Mutating a minibinder against a cyanobacterial nucleic acid-binding protein

The target is a nucleic acid-binding protein from Cyanobacteriota, or possibly one domain of it.

Target sequence: MIVVSDTSPLCYLLLIEEIEVLPQLFNRVIIPPRVRDELLAPAAPLVVREWITQPPDWLEMQAITGEIDAALNQLDLGEQEAITLALQLKADLILLDDLAARRIATQFELEIVGLLGILGSAAEKRRIDFSTAIERLQQTTFRVSPKLIQSLLQQYQKDEQP

Starting binder sequence: GRVSVEYLAMVLFRVYRKLRRFAGDRRVRRAMRRIEEARRELDRFKGSVPLEEAEEYLRELDAYERLIR

Here is the predicted structure of the unmutated complex.
Amino acid sequence: MIVVSDTSPLCYLLLIEEIEVLPQLFNRVIIPPRVRDELLAPAAPLVVREWITQPPDWLEMQAITGEIDAALNQLDLGEQEAITLALQLKADLILLDDLAARRIATQFELEIVGLLGILGSAAEKRRIDFSTAIERLQQTTFRVSPKLIQSLLQQYQKDEQP
Amino acid sequence: GRVSVEYLAMVLFRVYRKLRRFAGDRRVRRAMRRIEEARRELDRFKGSVPLEEAEEYLRELDAYERLIR
Repeated sequence: MIVVSDTSPLCYLLLIEEIEVLPQLFNRVIIPPRVRDELLAPAAPLVVREWITQPPDWLEMQAITGEIDAALNQLDLGEQEAITLALQLKADLILLDDLAARRIATQFELEIVGLLGILGSAAEKRRIDFSTAIERLQQTTFRVSPKLIQSLLQQYQKDEQP
Repeated sequence: GRVSVEYLAMVLFRVYRKLRRFAGDRRVRRAMRRIEEARRELDRFKGSVPLEEAEEYLRELDAYERLIR
């Protein structure tokens, strides 16, 4: 399975201390050099910068070849490269959170998973407690509609019924 | 109250990444360098920043986002 990630899902998983769900779900994750450079940026949170200086074996780096499609020009540079790499590799999944990036990736017929989908899949496989992960995520800058959170909590709270 | 350093670091980082696409502009590069300095300044706090200081960082960031609108 070929999975490409943008910067955002990695950052939030690190902040909520759930980065290890990625190898459990996907085995290997590939990032383009632009995404690695974003994780290394002096402006990145400390936990992110420290983590990427000694990357785990399951995180691979692969450069894009050729040009980036003009349709991607309005996206962040990491998003442009992540979508381009996913297209070139015929990736099974791309990990993206930004709404504009997801819309464009959909136009290119890429299969997209966001942070909430990652956490949902991990909870289904009983790797994490979904409500605990969501509580930690709500203390970050990650924006989720209250309606979507309520729906997902109901979906993943199943085994605690009296 | 207070605002967590980790929260502010992510706000700084999100704005920094938005600006990077426009780094051909000298004003944007200057803003990016200031954000890098701000991130380093946050290391002086023990886990949280007084609300008034956090608001100053947030006002600076709002001004920088306006450079690319």

All structures and binding outcomes here come from computation, and none has been measured.

1. What the R21N variant is predicted to do to binding, relative to the starting design, is reduce it. Binder Arg21 sits in the loop after helix 1, where it hydrogen bonds to the backbone of target Asn73 and Gln74 and rests against Gln74 and Leu77. The much shorter Asn gives all that up for a hydrogen bond to the backbone of target Leu75 and a contact with Asp76, apparently a poor trade. The starting design remains the incumbent, meaning the best so far.

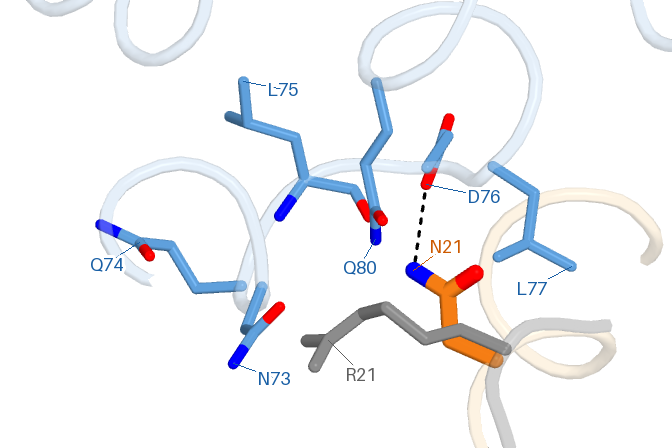
R21N beside target Asn73, Gln74, Leu75, Asp76 and Leu77, with the old side chain in gray, the new one in orange and target residues in blue. Only one of the repeated predictions is pictured each time, with dashes for its possible hydrogen bonds; the description keeps to bonds found in a majority of the models.

2. When R21E is introduced, the modelled complex with the target is weaker. Glu touches target Asp76 and Leu77 and hydrogen bonds to the Leu77 backbone, while binder Arg14 picks up a contact with target Thr141. The bonds to target Asn73 and Gln74 are gone again, which is the likely cost: Arg can donate hydrogen bonds to backbone carbonyls, and a carboxylate cannot. Arg21 stays in the binder.

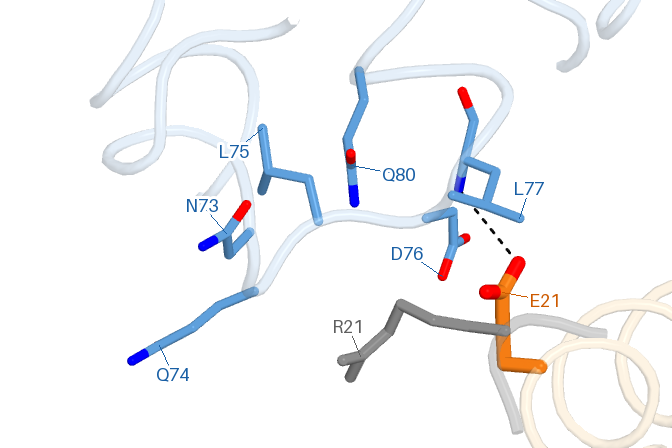
R21E with the target stretch from Asn73 to Leu77, along with Gln80.

3. Here is the call for V11L+R14Y+R17Y: predicted binding is sharply down. All three sites are on binder helix 1. In the incumbent, Val11 grazes target Thr141, Arg14 lies near the similarly charged target Arg143, and Arg17 contacts target Thr7 and forms a salt bridge with target Glu38. The variant cannot be placed reliably on the target, so there are no new contacts to read and no single mutation to blame. The set is dropped.

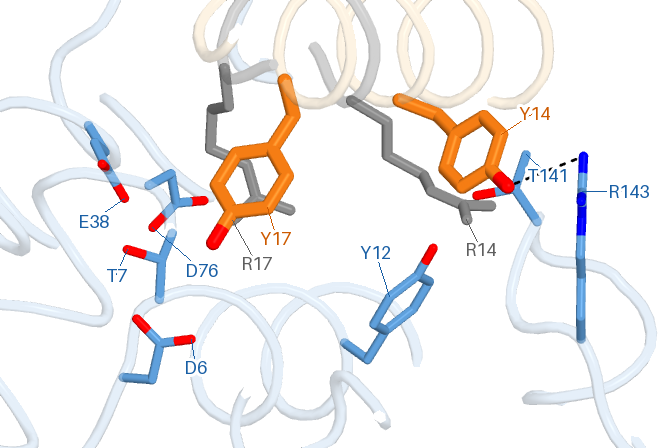
R14Y and R17Y among target residues including Thr7, Glu38, Thr141 and Arg143.

4. Here R39Q is examined, and computed binding to the target is enhanced by it. Arg39, on binder helix 2, touches target Ala43 and hydrogen bonds to the Ala44 backbone, but it also brings a positive charge close to target Arg49. Gln lies against both alanines and bonds to the Ala43 backbone, so it plausibly keeps the fit while removing the repulsion. Elsewhere, binder Ser4 gains a hydrogen bond to the backbone of target Gln139, and binder Glu36 and Asp43 reach target Ala43 and Leu46, respectively. This variant becomes the incumbent.

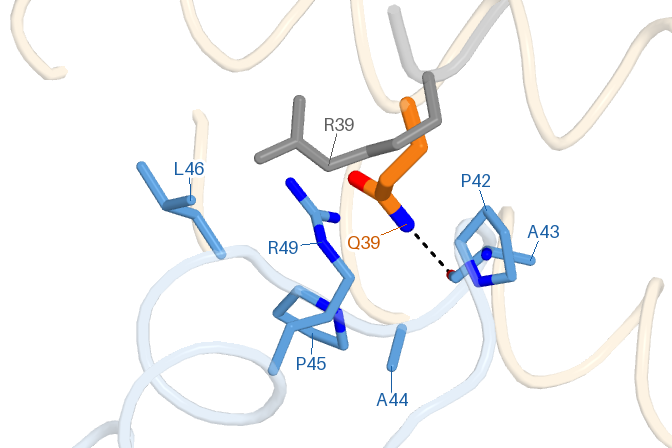
R39Q next to target Pro42 through Leu46 and Arg49.

5. Basically, R20E pushes predicted binding upward. Arg20, late in binder helix 1, sits near target Arg34, another pairing of positive charges. Glu removes that pairing and makes contact with target Leu77. It also lands near the negative target Glu38, and binder Arg17 loses its salt bridge to that residue, but relief of the repulsion from target Arg34 seems to outweigh both costs. R20E is carried forward with R39Q.

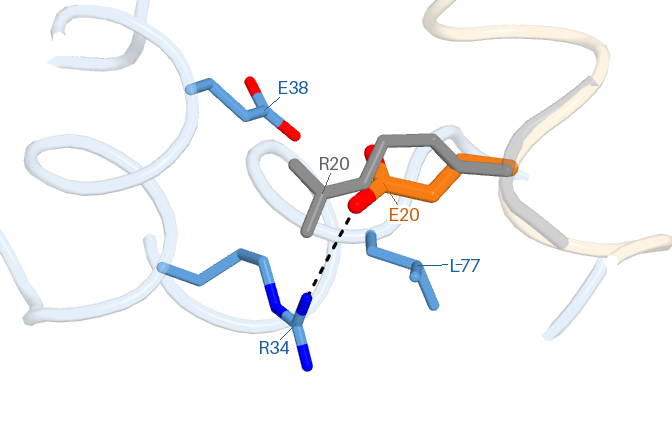
R20E with target Arg34, Glu38 and Leu77.

6. Relative to the incumbent, what R14W does to modelled binding is reduce it greatly. Binder Arg14 is close to target Arg143, yet removing this like-charge pair with Trp brings no benefit. The big ring only brushes target Thr141. Binder Arg17 regains its salt bridge to target Glu38 but stops packing against it, and binder Glu36 loses target Ala43. Perhaps the bulk shifts the helix, though the contacts hardly account for so large a drop. The mutation is discarded.

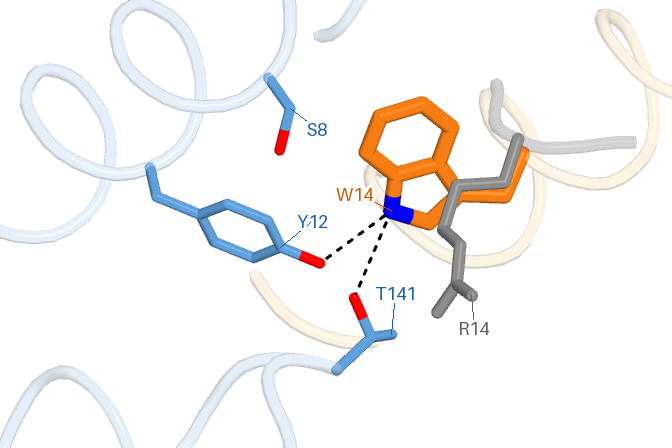
R14W near target Ser8, Tyr12 and Thr141.

7. When A9S+V11I+L51E is introduced, the complex is predicted to be tighter. On binder helix 1, Ser9 meets target Pro45 as Ala did, and Ile11 meets target Thr141 as Val does in the incumbent. Binder position 51, on helix 3, has no lasting contact with the target as either Leu or Glu. Binder Ser4 and Gln39 actually lose their hydrogen bonds to the target backbone, and binder Glu36 leaves target Ala43. The contacts do not explain the gain, and no mutation can be credited alone. All three enter the incumbent.

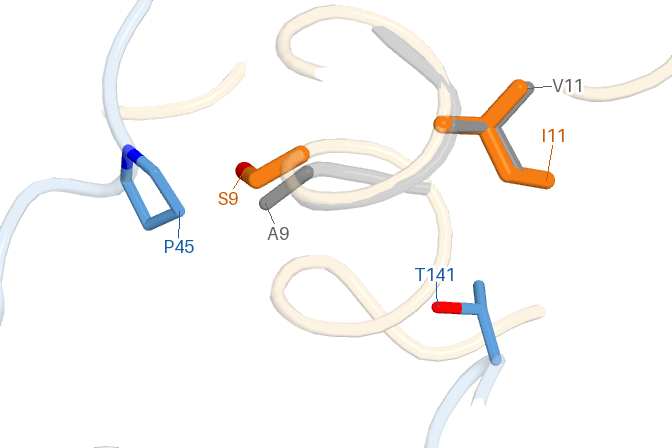
A9S and V11I with target Pro45 and Thr141.

8. The call for R17Y, now on its own, is that computed binding is far down. Binder Arg17 lies against target Thr7 and Glu38, whereas Tyr keeps only Glu38. A flexible, positive side chain probably suits this spot beside an acidic residue better than a rigid, neutral ring does. This mutation may have contributed to the loss in round 3, although that does not clear its companions there. The incumbent keeps Arg17.

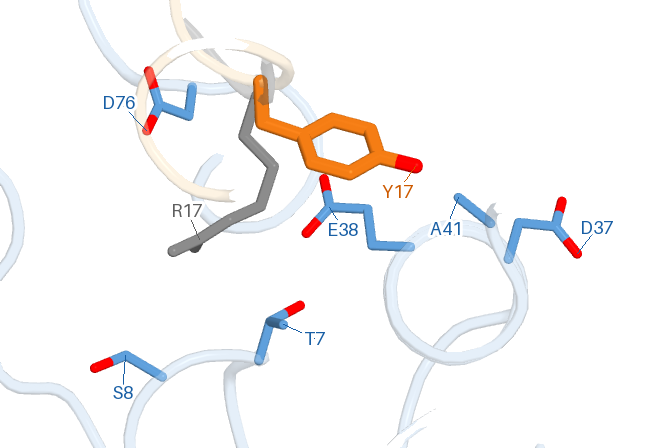
R17Y surrounded by target residues including Thr7, Asp37, Glu38 and Asp76.

9. Here Y16W is examined, and predicted binding is essentially unaffected. Tyr16, on binder helix 1, rests on target Ala43. Trp holds that contact and extends to target Ala41, while binder Glu20 and Glu36 gain contacts with target Glu38 and Ala43, respectively. Either aromatic ring seems enough to cover this patch of small side chains, so extra contact need not mean a better design. Tyr is retained.

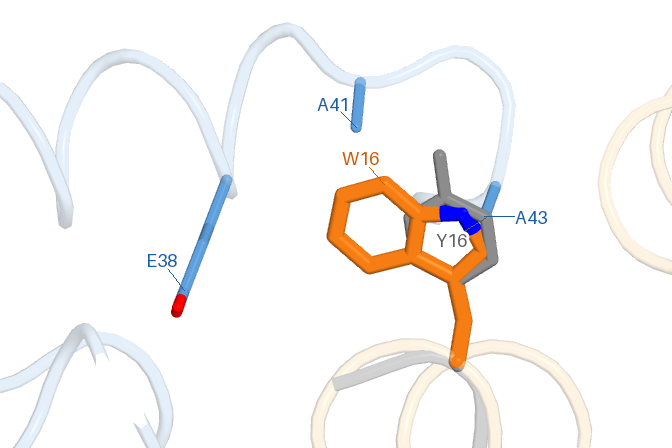
Y16W alongside target Glu38, Ala41 and Ala43.

10. Basically, E6D leaves expected binding where it is. Glu6, early in binder helix 1, leans on target Leu15, and Asp does the same with the same charge and one methylene less. The extra reach of Glu appears unnecessary here, and the incumbent is unchanged.

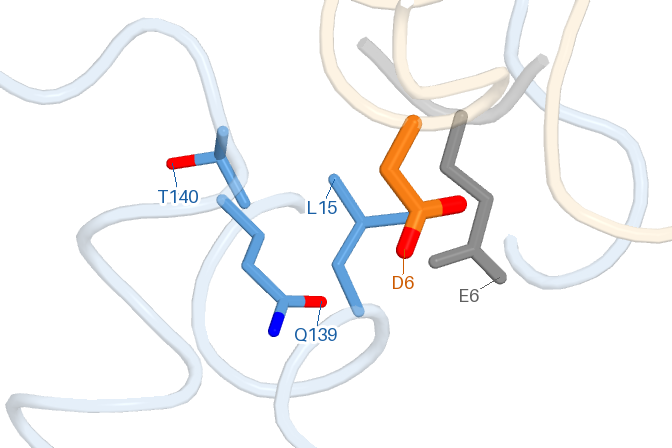
E6D near target Leu15, Gln139 and Thr140.

11. What the R21H variant does to predicted binding is cut it severely. His touches and hydrogen bonds to target Asp76, replacing the hold that Arg has on target Asn73, Gln74 and Leu77. Binder Phe13 and Arg17 also stop packing against target Glu38, and binder Glu20 leaves target Leu77. New salt bridges from binder Arg17 to target Glu38 and Asp76 do not compensate, nor does a restored bond from binder Gln39 to the target Ala43 backbone. Asn, Glu and His all forfeit the same backbone bonds, which suggests that the long reach of Arg matters. It stays.

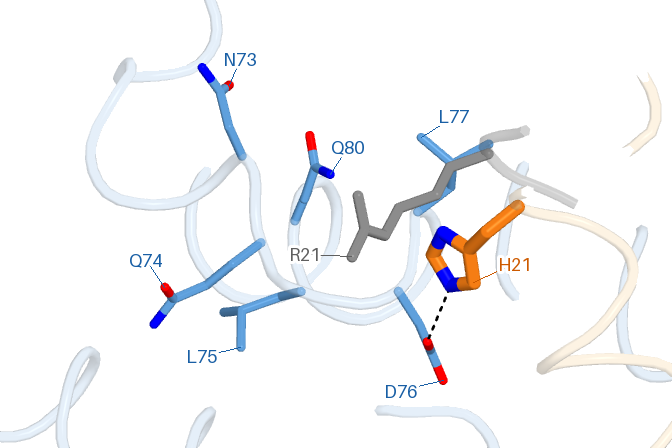
R21H with target Asn73, Gln74, Leu75, Asp76, Leu77 and Gln80.

12. When F13W is introduced, the modelled complex is much weaker. Phe13, on binder helix 1, nestles among target Thr7, Cys11, Glu38, Ala43, Ala44 and Pro45. Trp keeps all of these and adds target Leu39, but its neighbours pay for it. Binder Glu20 and Arg21 both lose target Leu77, and binder Arg17 swaps its packing against target Glu38 for a salt bridge. The likely reading is that Phe already fills the pocket and a larger ring levers the end of the helix out of place. Phe is kept.

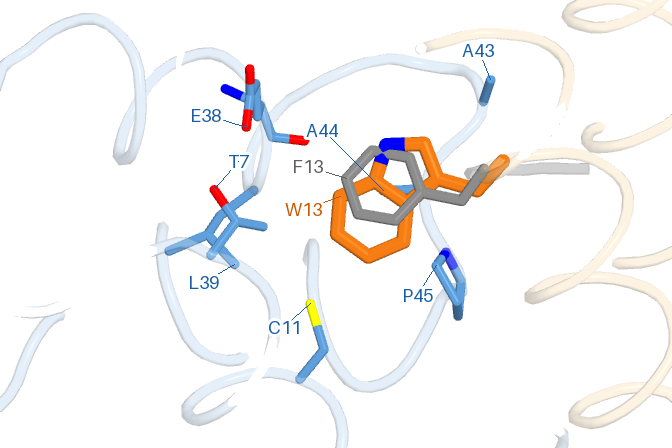
F13W amid target Thr7, Cys11, Glu38, Leu39, Ala43, Ala44 and Pro45.

13. Here is the call for E36Y: binding is predicted to go down. Glu36, on binder helix 2, sits against target Pro42, and so does Tyr. Aromatic rings often stack well on proline, but no such benefit shows here, and the unchanged contact leaves the loss unexplained. The incumbent stands.

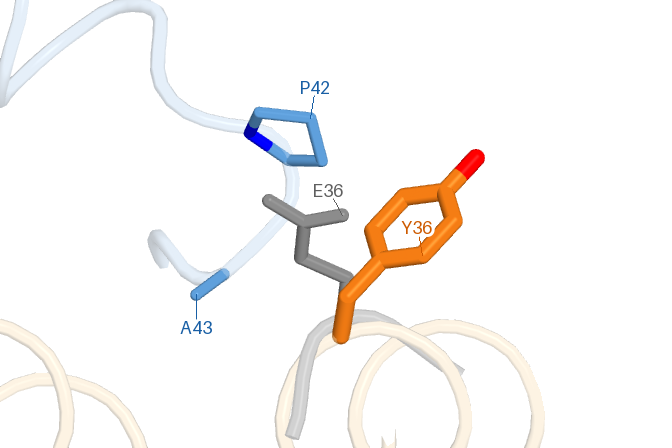
E36Y beside target Pro42 and Ala43.

14. Here E20M is examined, and computed binding is about the same with it. In the current incumbent, binder Glu20 forms a salt bridge with target Arg34 and touches Leu77, while sitting near the like charge of target Glu38. Met gives up those interactions and simply lies against target Glu38. Losing an attraction and a repulsion together may roughly cancel out. Glu remains in place.

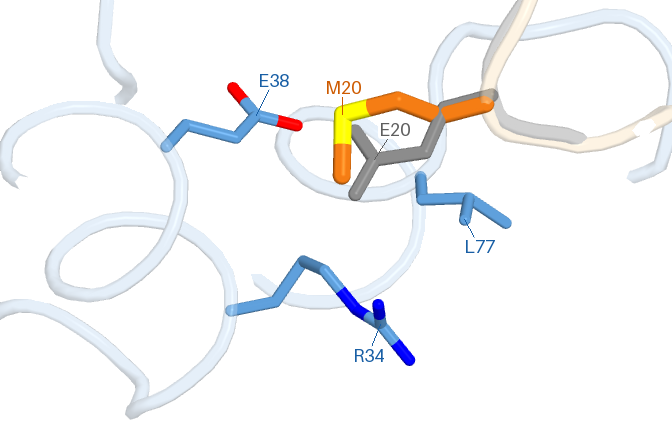
E20M with target Arg34, Glu38 and Leu77.

15. Basically, E20L moves predicted binding neither up nor down. Like Met, Leu trades the salt bridge to target Arg34 and the contact with Leu77 for packing against target Glu38. With an acidic residue and two hydrophobic ones performing alike, the gain in round 5 probably owes more to removing Arg than to installing Glu. The mutation is not adopted.

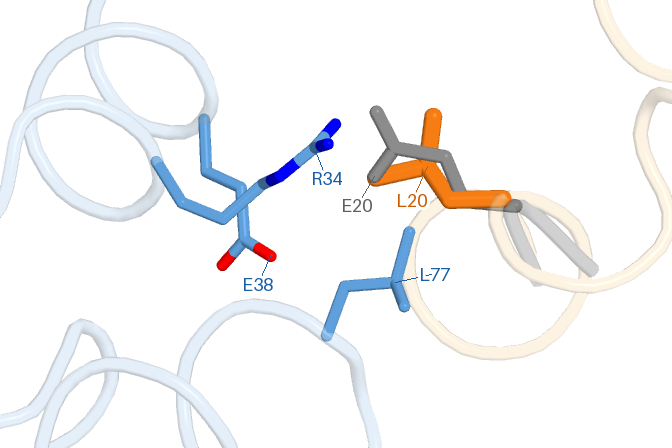
E20L among target Arg34, Glu38 and Leu77.

16. What the M10E variant does to modelled binding is essentially nothing. Met10, on binder helix 1, spreads across target Cys11, Tyr12, Leu15, Pro45 and Thr141. Glu keeps target Leu15 and Thr141, adds Thr140, and hydrogen bonds to both the side chain and the backbone of Thr141. This site has a hydrophobic side and a polar side, and the new bonds seem to repay the lost packing. Met stays in the incumbent.

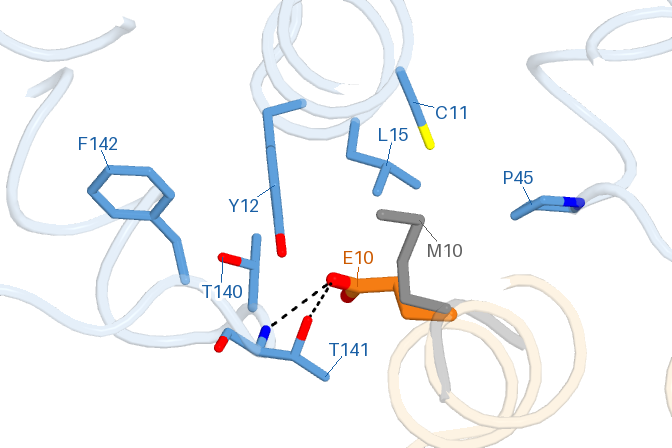
M10E with target residues including Cys11, Tyr12, Leu15, Pro45, Thr140 and Thr141.

17. When I35F is introduced, the complex is expected to be weaker. Position 35, on binder helix 2, makes only glancing contact with target Ala43, whether it is Ile or Phe. The interface therefore offers no explanation. One possibility is that the larger ring disturbs packing between the binder's own helices. Ile is retained.

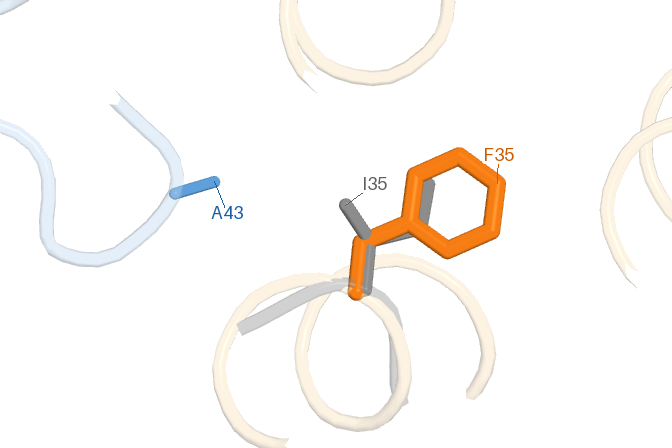
I35F near target Ala43.

18. The call for E36D is that predicted binding is flat. Asp preserves the contact with target Pro42 and adds a hydrogen bond to the target Ala43 backbone, while binder Tyr16 gains target Ala41. Set beside round 13, this suggests that the position accepts an acidic side chain of either length more readily than a bulky aromatic one. The incumbent keeps Glu36.

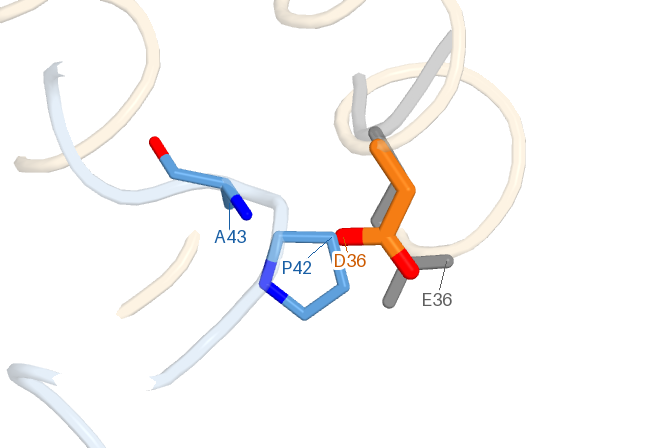
E36D next to target Pro42 and Ala43.

The best design overall is the incumbent from round 7, which carries A9S+V11I+R20E+R39Q+L51E. It is predicted to bind far better than the starting design, and its interface is modelled with confidence.

Final binder sequence: GRVSVEYLSMILFRVYRKLERFAGDRRVRRAMRRIEEAQRELDRFKGSVPEEEAEEYLRELDAYERLIR

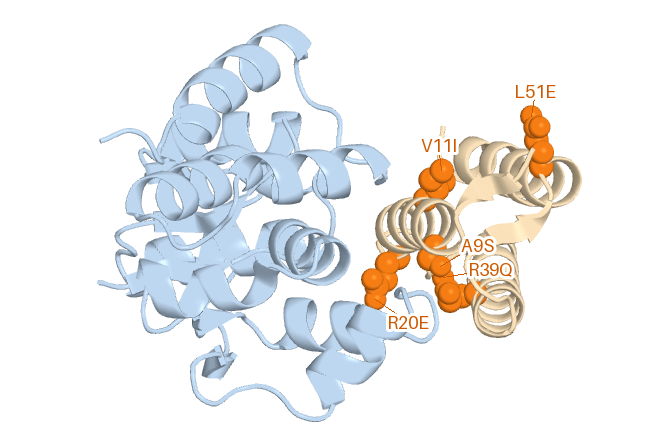
The whole final complex, with the target in pale blue, the binder in pale orange and the side chains that differ from the start as orange spheres.

So what does this target want? The predictions favor an interface carried by binder helix 1 and the loop after it. Position 13 is best served by Phe, in the pocket formed by target Thr7, Cys11, Glu38 and Ala43 to Pro45. Position 17 favors Arg against target Thr7 and Glu38, and position 21 favors Arg reaching the backbone of target Asn73 and Gln74. At position 17, a salt bridge alone is a poor guide, since it reappears in several variants with much weaker predicted binding, each of which loses that residue's packing against target Glu38.

Around this core, the predictions favor keeping binder arginines away from target Arg34 and Arg49, with Glu, Met or Leu at binder position 20 and Gln at 39. Binder Ser9, Ile11 and Glu51 are supported only as a set. There is latitude elsewhere on the binder: Glu or Asp at 6 and 36, Tyr or Trp at 16, and either hydrophobic Met or hydrogen-bonding Glu at 10.

The predictions argue against shortening binder Arg21 and against several aromatic replacements in the binder, namely Trp at 13 or 14, Tyr at 17 or 36, and Phe at 35. On this surface they favor preserving the existing fit and easing charge conflicts at positions 20 and 39 over adding bulk to gain contact.